# Designing a minibinder for a pyridoxamine 5'-phosphate oxidase family protein

Target, from Actinomycetes (possibly a single domain): MSVPVDLDELGQQLEAFGFAYLLTVGDGLRAHAVAVRPALADGQLVVEGLGRRTLANLQARPDVSLVWPPVEEGGYSLILDGRAASFHEESRGVRVAPEHAVLHRPAG

Starting binder: MKRISLRNEEELKKYFSEEQIKAIKDVAELLLNHLKESGLLELFKGLNVDIEFFVTVNGESFDIEFEFDPDGKLIDYYVEKN

Modelled complex:
């Protein structure tokens, strides 16, 4: 079950969640996820301290998803799709421009 | 250093003390239980996926990575010093 999230409300929605998984796609379409704590700044999600594989994946394929798992049992996940908009070499960081977000809960 | 399988005791001992190996494995088991209980593996069903955590163990930073097959079954798990 998915409930659309207005990107203007993203900051408010994030207050209900903790850490996220940042999802990227590598060679051979292998998925890679890393646990992160994104911060919202100027409408973009800032992630720092990323490893080589995540950065290489995003430079090759800027499509990215973020999944905040539920804080409470049976709660909603926040799922956000976006694109790597900029890279910051000194912080090993990326800024993600959000494109679409939903609250999701498995049926049943 | 390159990532080392947490199932490969001989290779782990080349880089870590026995106390470090135990602490790293304990953290990895906690993370693995979290992954199994969170429902996250259901989101990745149908995919080969690697899931990475940056952790601090006894004051040192490590990457712990889990490799799952499309059925959500653990293929192997690894550690790398960050």
């Amino acid at each position: 079950m998915s409930v659309p999230v207005d990107l203007d409300e993203l900051g408010q929605q994030l207050e209900a969640f903790g850490f996220a998984y940042l999802l990227t796609v590598g060679d051979g379409l292998r998925a890679h996820a890393v646990a992160v704590r994104p911060a919202l700044a100027d409408g973009q999600l800032v992630v720092e301290g990323l490893g080589r594989r995540t950065l290489a994946n995003l430079q090759a394929r800027p499509d990215v998803s973020l999944v905040w798992p539920p804080v409470e049992e049976g709660g909603y996940s926040l799922i956000l799709d976006g694109r790597a908009a900029s890279f910051h070499e000194e912080s090993r960081g990326v800024r993600v421009a959000p494109e679409h977000a939903v609250l999701h809960r498995p049926a049943g | 250093m390159k990532r080392i399988s947490l199932r490969n005791e001989e290779e782990l001992k080349k880089y870590f003390s026995e106390e470090q190996i135990k602490a790293i494995k304990d953290v990895a088991e906690l993370l693995l239980n979290h992954l199994k209980e969170s429902g996250l593996l259901e989101l990745f069903k149908g995919l080969n996926v690697d899931i990475e955590f940056f952790v601090t163990v006894n004051g040192e930073s490590f990457d712990i990575e889990f490799e799952f097959d499309p059925d959500g079954k653990l293929i192997d798990y690894y550690v790398e010093k960050n």

All structures and binding effects here are computational predictions, not experimental measurements.

## Design 1

Q: Would V49L be preferred over the starting binder for engaging the target?

A: No, predicted binding is about the same. Valine and leucine both rest against target A31 from the binder's first strand, so the extra carbon finds no new partner. The starting binder remains the working design.

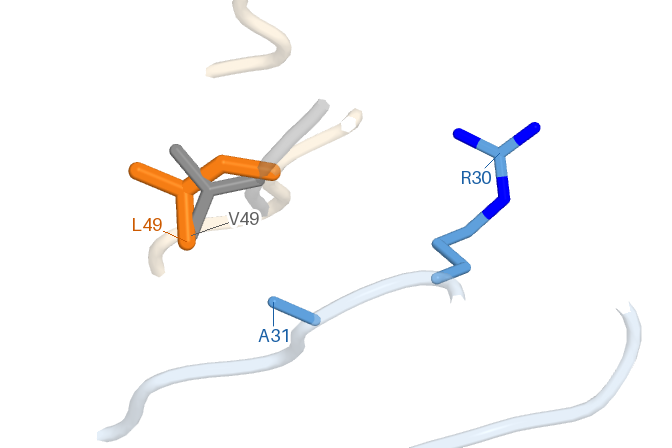
V49L near target R30 and A31, with the old side chain gray, the new one orange and target residues blue. Throughout, dashed lines are the polar contacts of just the one model drawn; the discussion ignores those that don't recur across predictions.

## Design 2

Q: Does N48W+I51V+F53L+F54W do anything to binding?

A: Yes, it is predicted to weaken it, and the swaps are dropped. Binder I51, F53 and F54 ordinarily cover target Y21, A33, V34 and A35. Reshaping all three may spoil that hydrophobic fit, but the model cannot place this variant reliably.

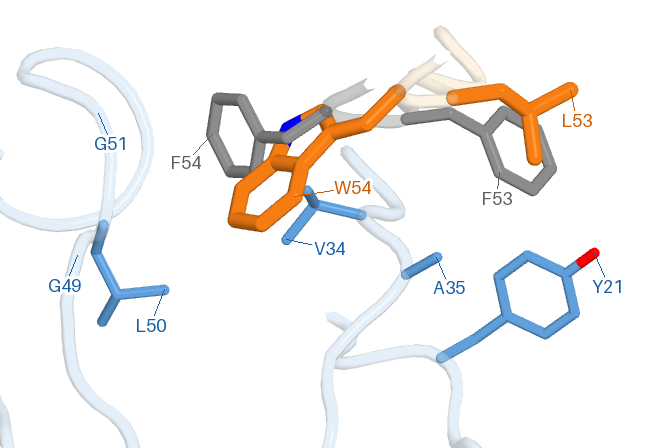
F54W and F53L near target Y21, V34 and A35.

## Design 3

Q: Is L35F predicted to strengthen or weaken binding?

A: Neither, so leucine stays. On the binder's second helix, phenylalanine presses against target Y21, which leucine only grazes. However, binder H34 loses its hydrogen bond to that tyrosine, possibly cancelling the gain.

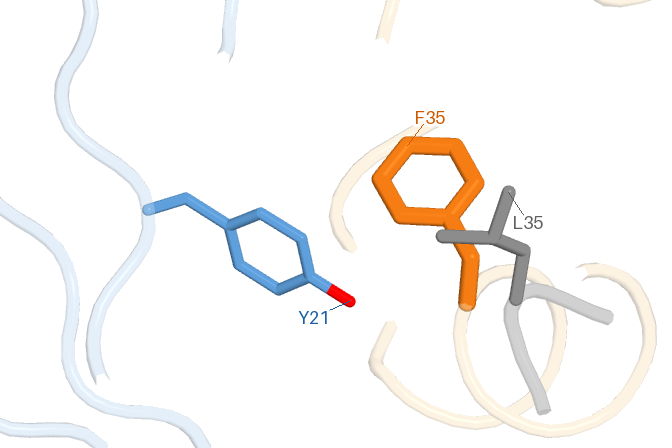
L35F beside target Y21.

## Design 4

Q: Does L40I+S61Q make this a better binder?

A: Yes, in the prediction, and it becomes the working design. On the binder's third helix, I40 keeps leucine's contact with target Y21 and adds V67, while binder L35 settles against Y21. Q61 has no lasting target contact, so better hydrophobic packing is the likelier explanation, though neither swap is tested alone.

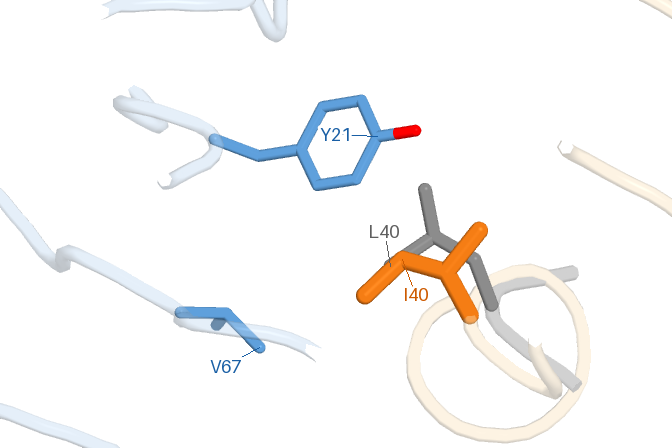
L40I with target Y21 and V67.

## Design 5

Q: Would F44K+N48D be preferred over the working design?

A: No, predicted binding is far weaker, and no reliable pose emerges. Binder F44, on the third helix, normally covers target L23 and A33, a nonpolar patch likely to suit charged lysine poorly. The swap at loop residue 48, whose backbone bonds to target A31, may also contribute.

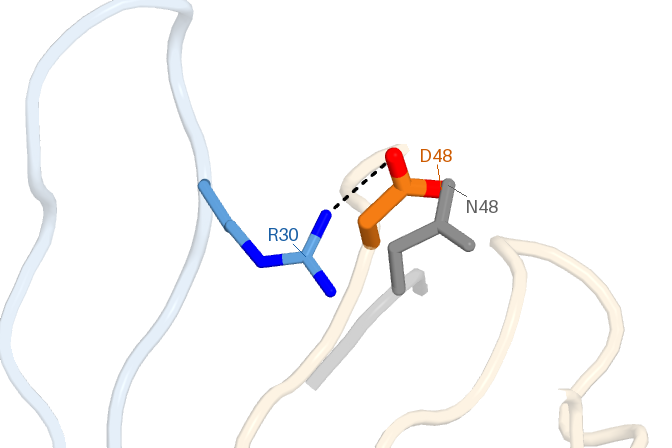
N48D near target R30.

## Design 6

Q: Does R3T+S38Q+F44K+E52A change binding at all?

A: Yes, it is predicted to weaken it greatly, leaving the pose uncertain. Any relief from moving binder R3's positive charge away from target R53 is evidently insufficient. F44K recurs, and alanine cannot reproduce the hydrogen bond from binder E52's side chain to target H32. Either loss could matter.

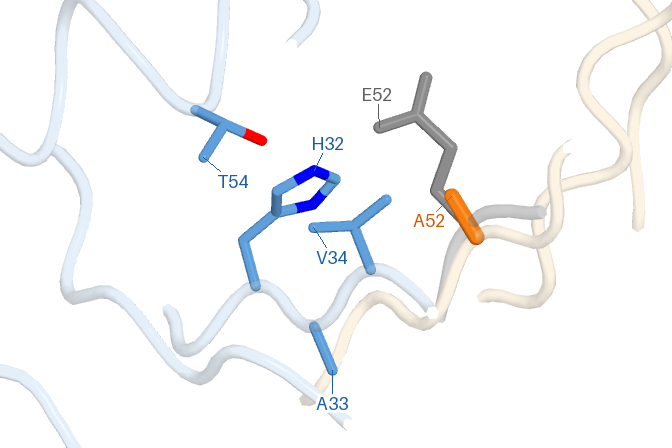
E52A near target H32, A33 and V34.

## Design 7

Q: Is L43Q+D50L+I51M+N82D predicted to strengthen or weaken binding?

A: To weaken it sharply, with no dependable placement on the target. Binder D50, in the first strand, forms salt bridges with target R30 and R53, which leucine cannot do. That is a plausible cause, although methionine also replaces the neighboring isoleucine that sits on target Y21 and A33.

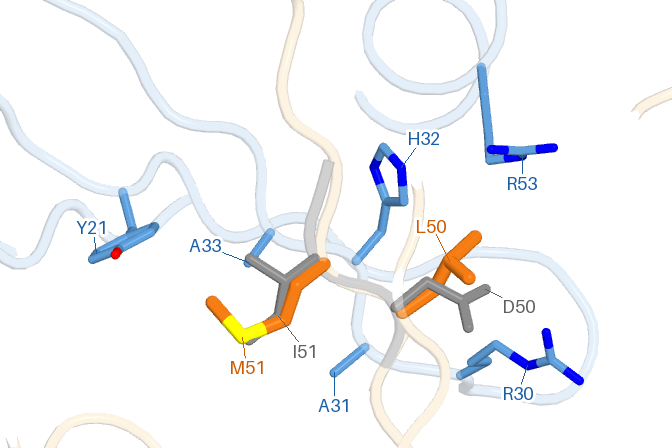
D50L and I51M near target Y21, R30, A33 and R53.

## Design 8

Q: Does D50Q+E52F make this a better binder?

A: No, a much worse one by prediction, again without a trustworthy pose. Both swaps remove acids from the binder strand that pairs with target A31, A33 and A35. Glutamine cannot balance the charge of target R30 and R53, and phenylalanine cannot supply glutamate's hydrogen bond to target H32.

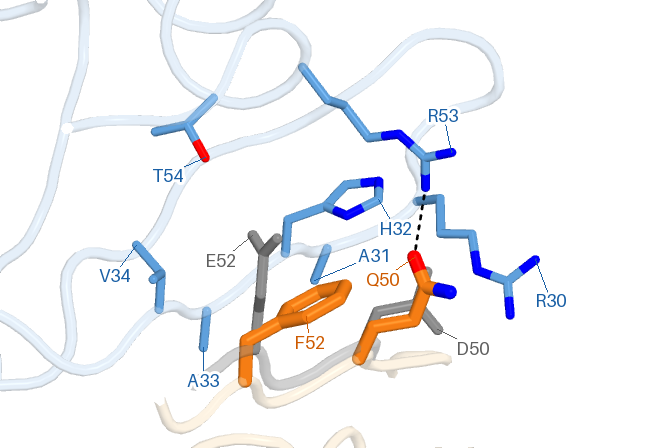
D50Q and E52F near target R30, H32 and R53.

## Design 9

Q: Would L35F+L43Y+D50Y+F54K be preferred over the working design?

A: No, the working design is predicted to bind better and stays. Binder Y43 reaches well beyond leucine, hydrogen-bonding to target S77 and H104 and packing against V67, I79 and P106. But the salt bridges from binder D50 and E67 vanish, and K54 trades packing on target V34 for a like charge near target R92. These losses seem to outweigh the new patch.

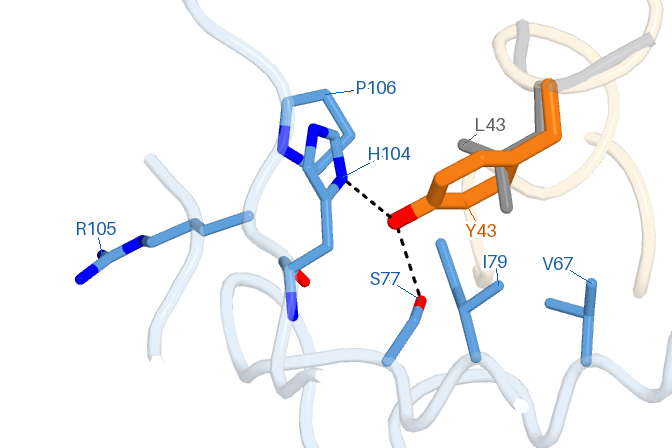
L43Y among target V67, S77, I79, H104 and P106.

## Design 10

Q: Does H34M+L35A+I51V+N82L do anything to binding?

A: Yes, it is predicted to strengthen it, and all four swaps carry forward. Binder M34 keeps contact with target F19 but gives up histidine's hydrogen bond to Y21. The smaller A35 and V51 may make room for binder S38, which now hydrogen-bonds to target Y21 and touches P69. Binder L82 makes no stable contact.

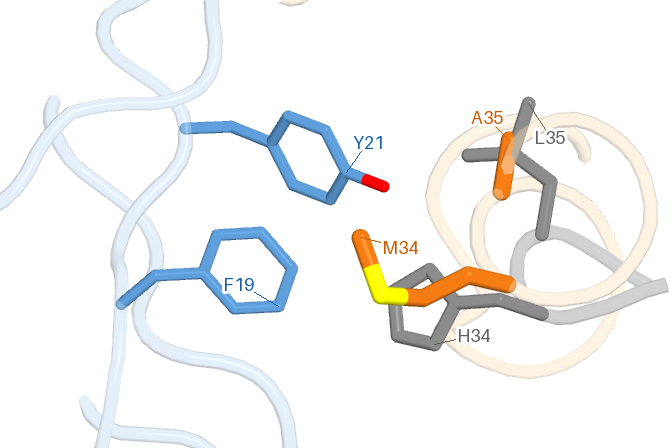
H34M and L35A beside target F19 and Y21.

## Design 11

Q: Is M1G+M34Q+N48P predicted to strengthen or weaken binding?

A: To strengthen it, giving a new working design. In the binder's loop, P48 leans on target R30 and makes a backbone hydrogen bond to A31, where asparagine had come to sit only loosely. A firmer loop may compensate for binder residue 34 leaving target F19 and S38 losing its hydrogen bond.

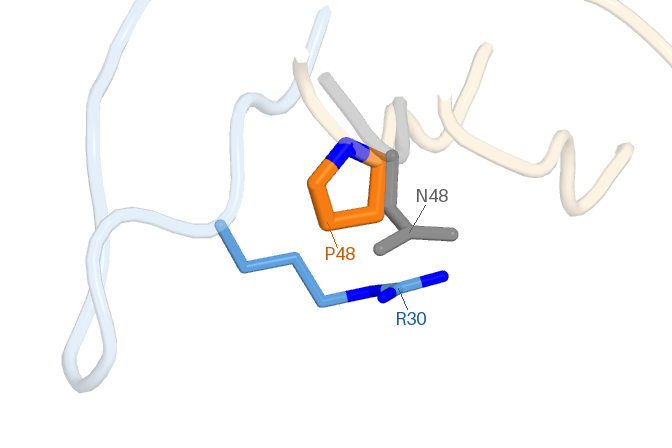
N48P beside target R30.

## Design 12

Q: Does L47M+V51M+E67Y make this a better binder?

A: No, a far worse one in the model. Both methionines add packing, M47 with target V25 and L29, and M51 with target A33. Yet Y67, on the binder's second strand, forfeits the salt bridge to target R30, and binder E52 loses its backbone bond to target A35. The longer M51 may be disturbing the strand pairing.

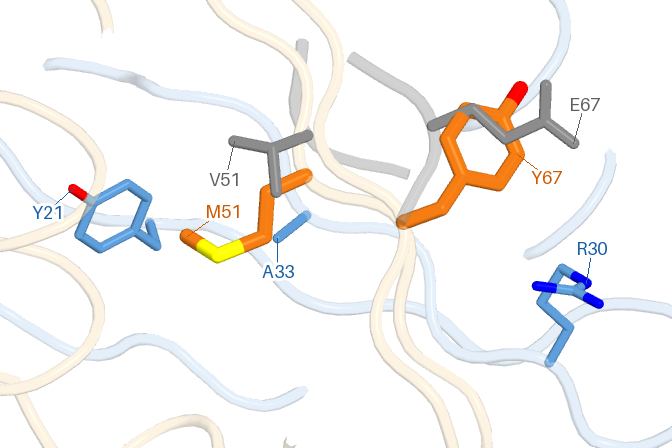
V51M and E67Y near target Y21, R30 and A33.

## Design 13

Q: Would P48G+E65R+E67D+E80G be preferred over the working design?

A: No, predicted binding is weaker. Glycine loosens the binder loop's hold on target R30 and A31. Binder R65 and D50 make no salt bridge to target R53, and D67 keeps its charge but seems too short to bridge to target R30.

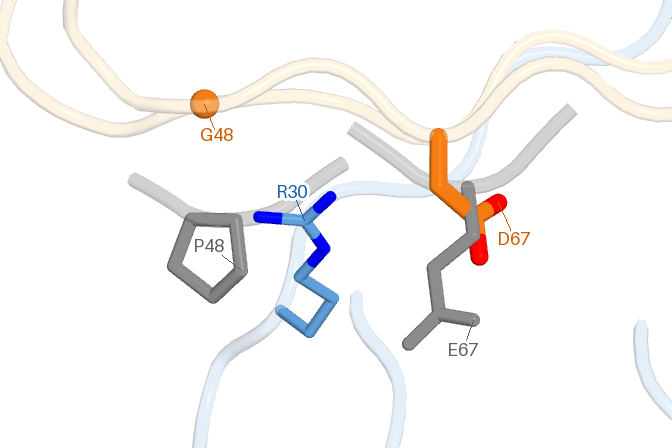
P48G and E67D near target R30.

## Design 14

Q: Does I40V+F53V do anything to binding at all?

A: Not really; it is predicted to be neutral and is not kept. Both valines lose contact with target Y21, while V40 still touches target L23 and V53 touches target A35. Bulk at these two binder positions appears dispensable here.

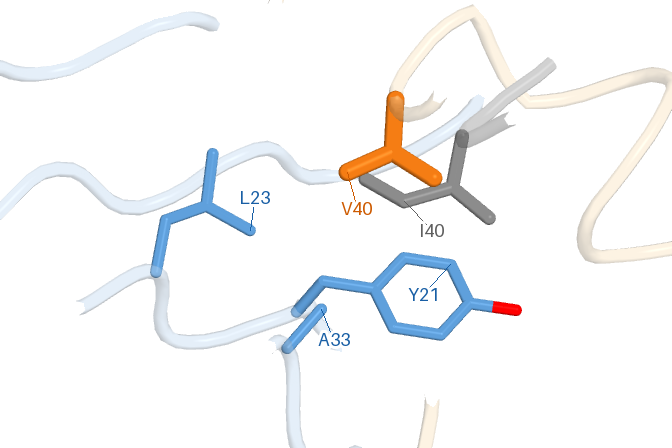
I40V near target Y21, L23 and A33.

## Design 15

Q: Is A35N+E65A predicted to strengthen or weaken binding?

A: To weaken it greatly. Binder N35 and S38 both gain hydrogen bonds to target Y21, but alanine at 65 erases a salt bridge to target R53. Losing that charge pair is a likely cause, though burying polar asparagine could also carry a cost.

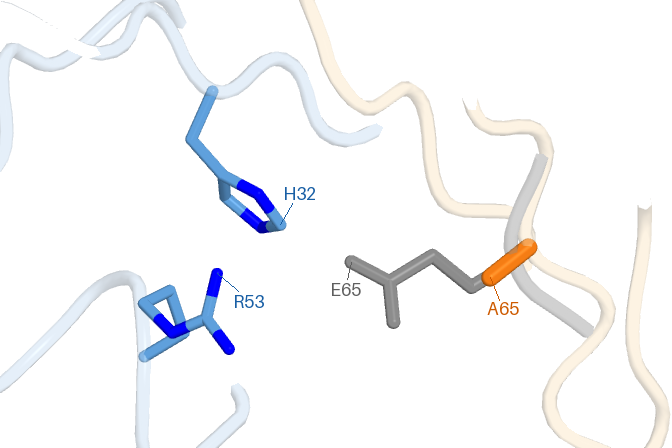
E65A near target H32 and R53.

## Design 16

Q: Does F53Y make this a better binder?

A: Yes, it is predicted to, and it joins the working design. The ring on the binder's first strand keeps its packing against target Y21 and A35, and the added hydroxyl allows a hydrogen bond to Y21. This lone swap suggests the value of adding a polar bond while preserving the fit.

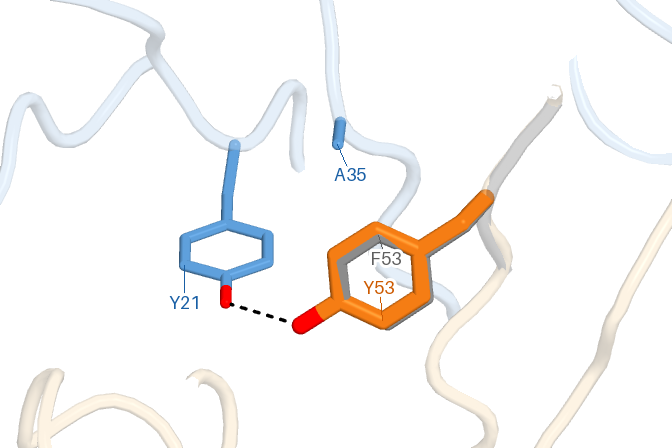
F53Y with target Y21 and A35.

## Design 17

Q: Would V27K+N33K+E37K+P48L be preferred over the working design?

A: Yes, it is predicted to bind better, and all four swaps are kept. Binder L48 retains the backbone bond to target A31 and packs against R30, a contact proline makes inconsistently. Binder D50 also gains packing with target H32. The three lysines on the second helix have no persistent target contacts, so any contribution from them is unexplained.

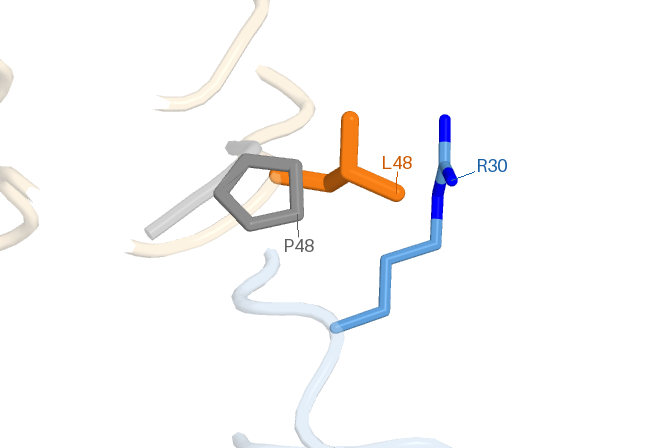
P48L beside target R30.

## What this target wants

Design 17 is the best overall, with a confidently modelled interface and far better predicted binding than the start.

Final binder: GKRISLRNEEELKKYFSEEQIKAIKDKAELLLKQAKKSGILELFKGLLVDVEYFVTVNGEQFDIEFEFDPDGKLIDYYVEKL

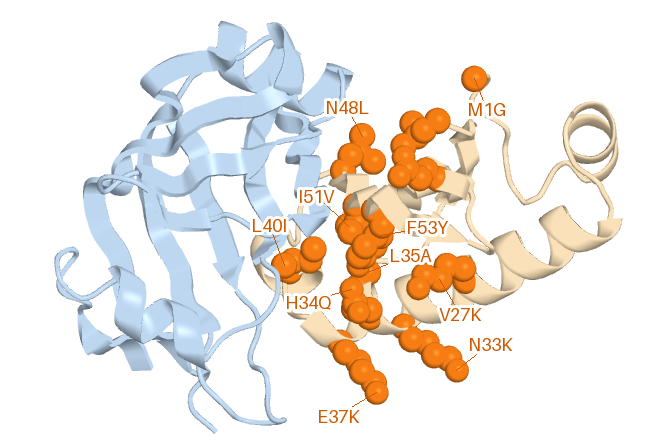
The final complex, with the target pale blue, the binder pale orange and side chains that differ from the start as orange spheres.

The predictions favor a binder whose residues 48 to 54 pair backbone to backbone with target A31, A33 and A35, supported by acidic side chains. Binder D50 meets target R30 and R53, E52 meets H32, and E67 meets R30. E65 also seems worth keeping, although its salt bridge to R53 is not seen in the final model.

Around target Y21, they favor compact binder residues (A35, S38, I40 and V51) and a tyrosine at 53, the only gain traced to a single swap. Nonpolar side chains complete the fit: binder F44 on target L23 and A31, F54 on V34, and leucine or proline at 48 by R30.

The predictions argue against replacing those acids, lysine at 44 or 54, and methionine at 51, though each appears only alongside other swaps. Extra contacts elsewhere do not rescue designs that lose the salt bridges to the target's arginines.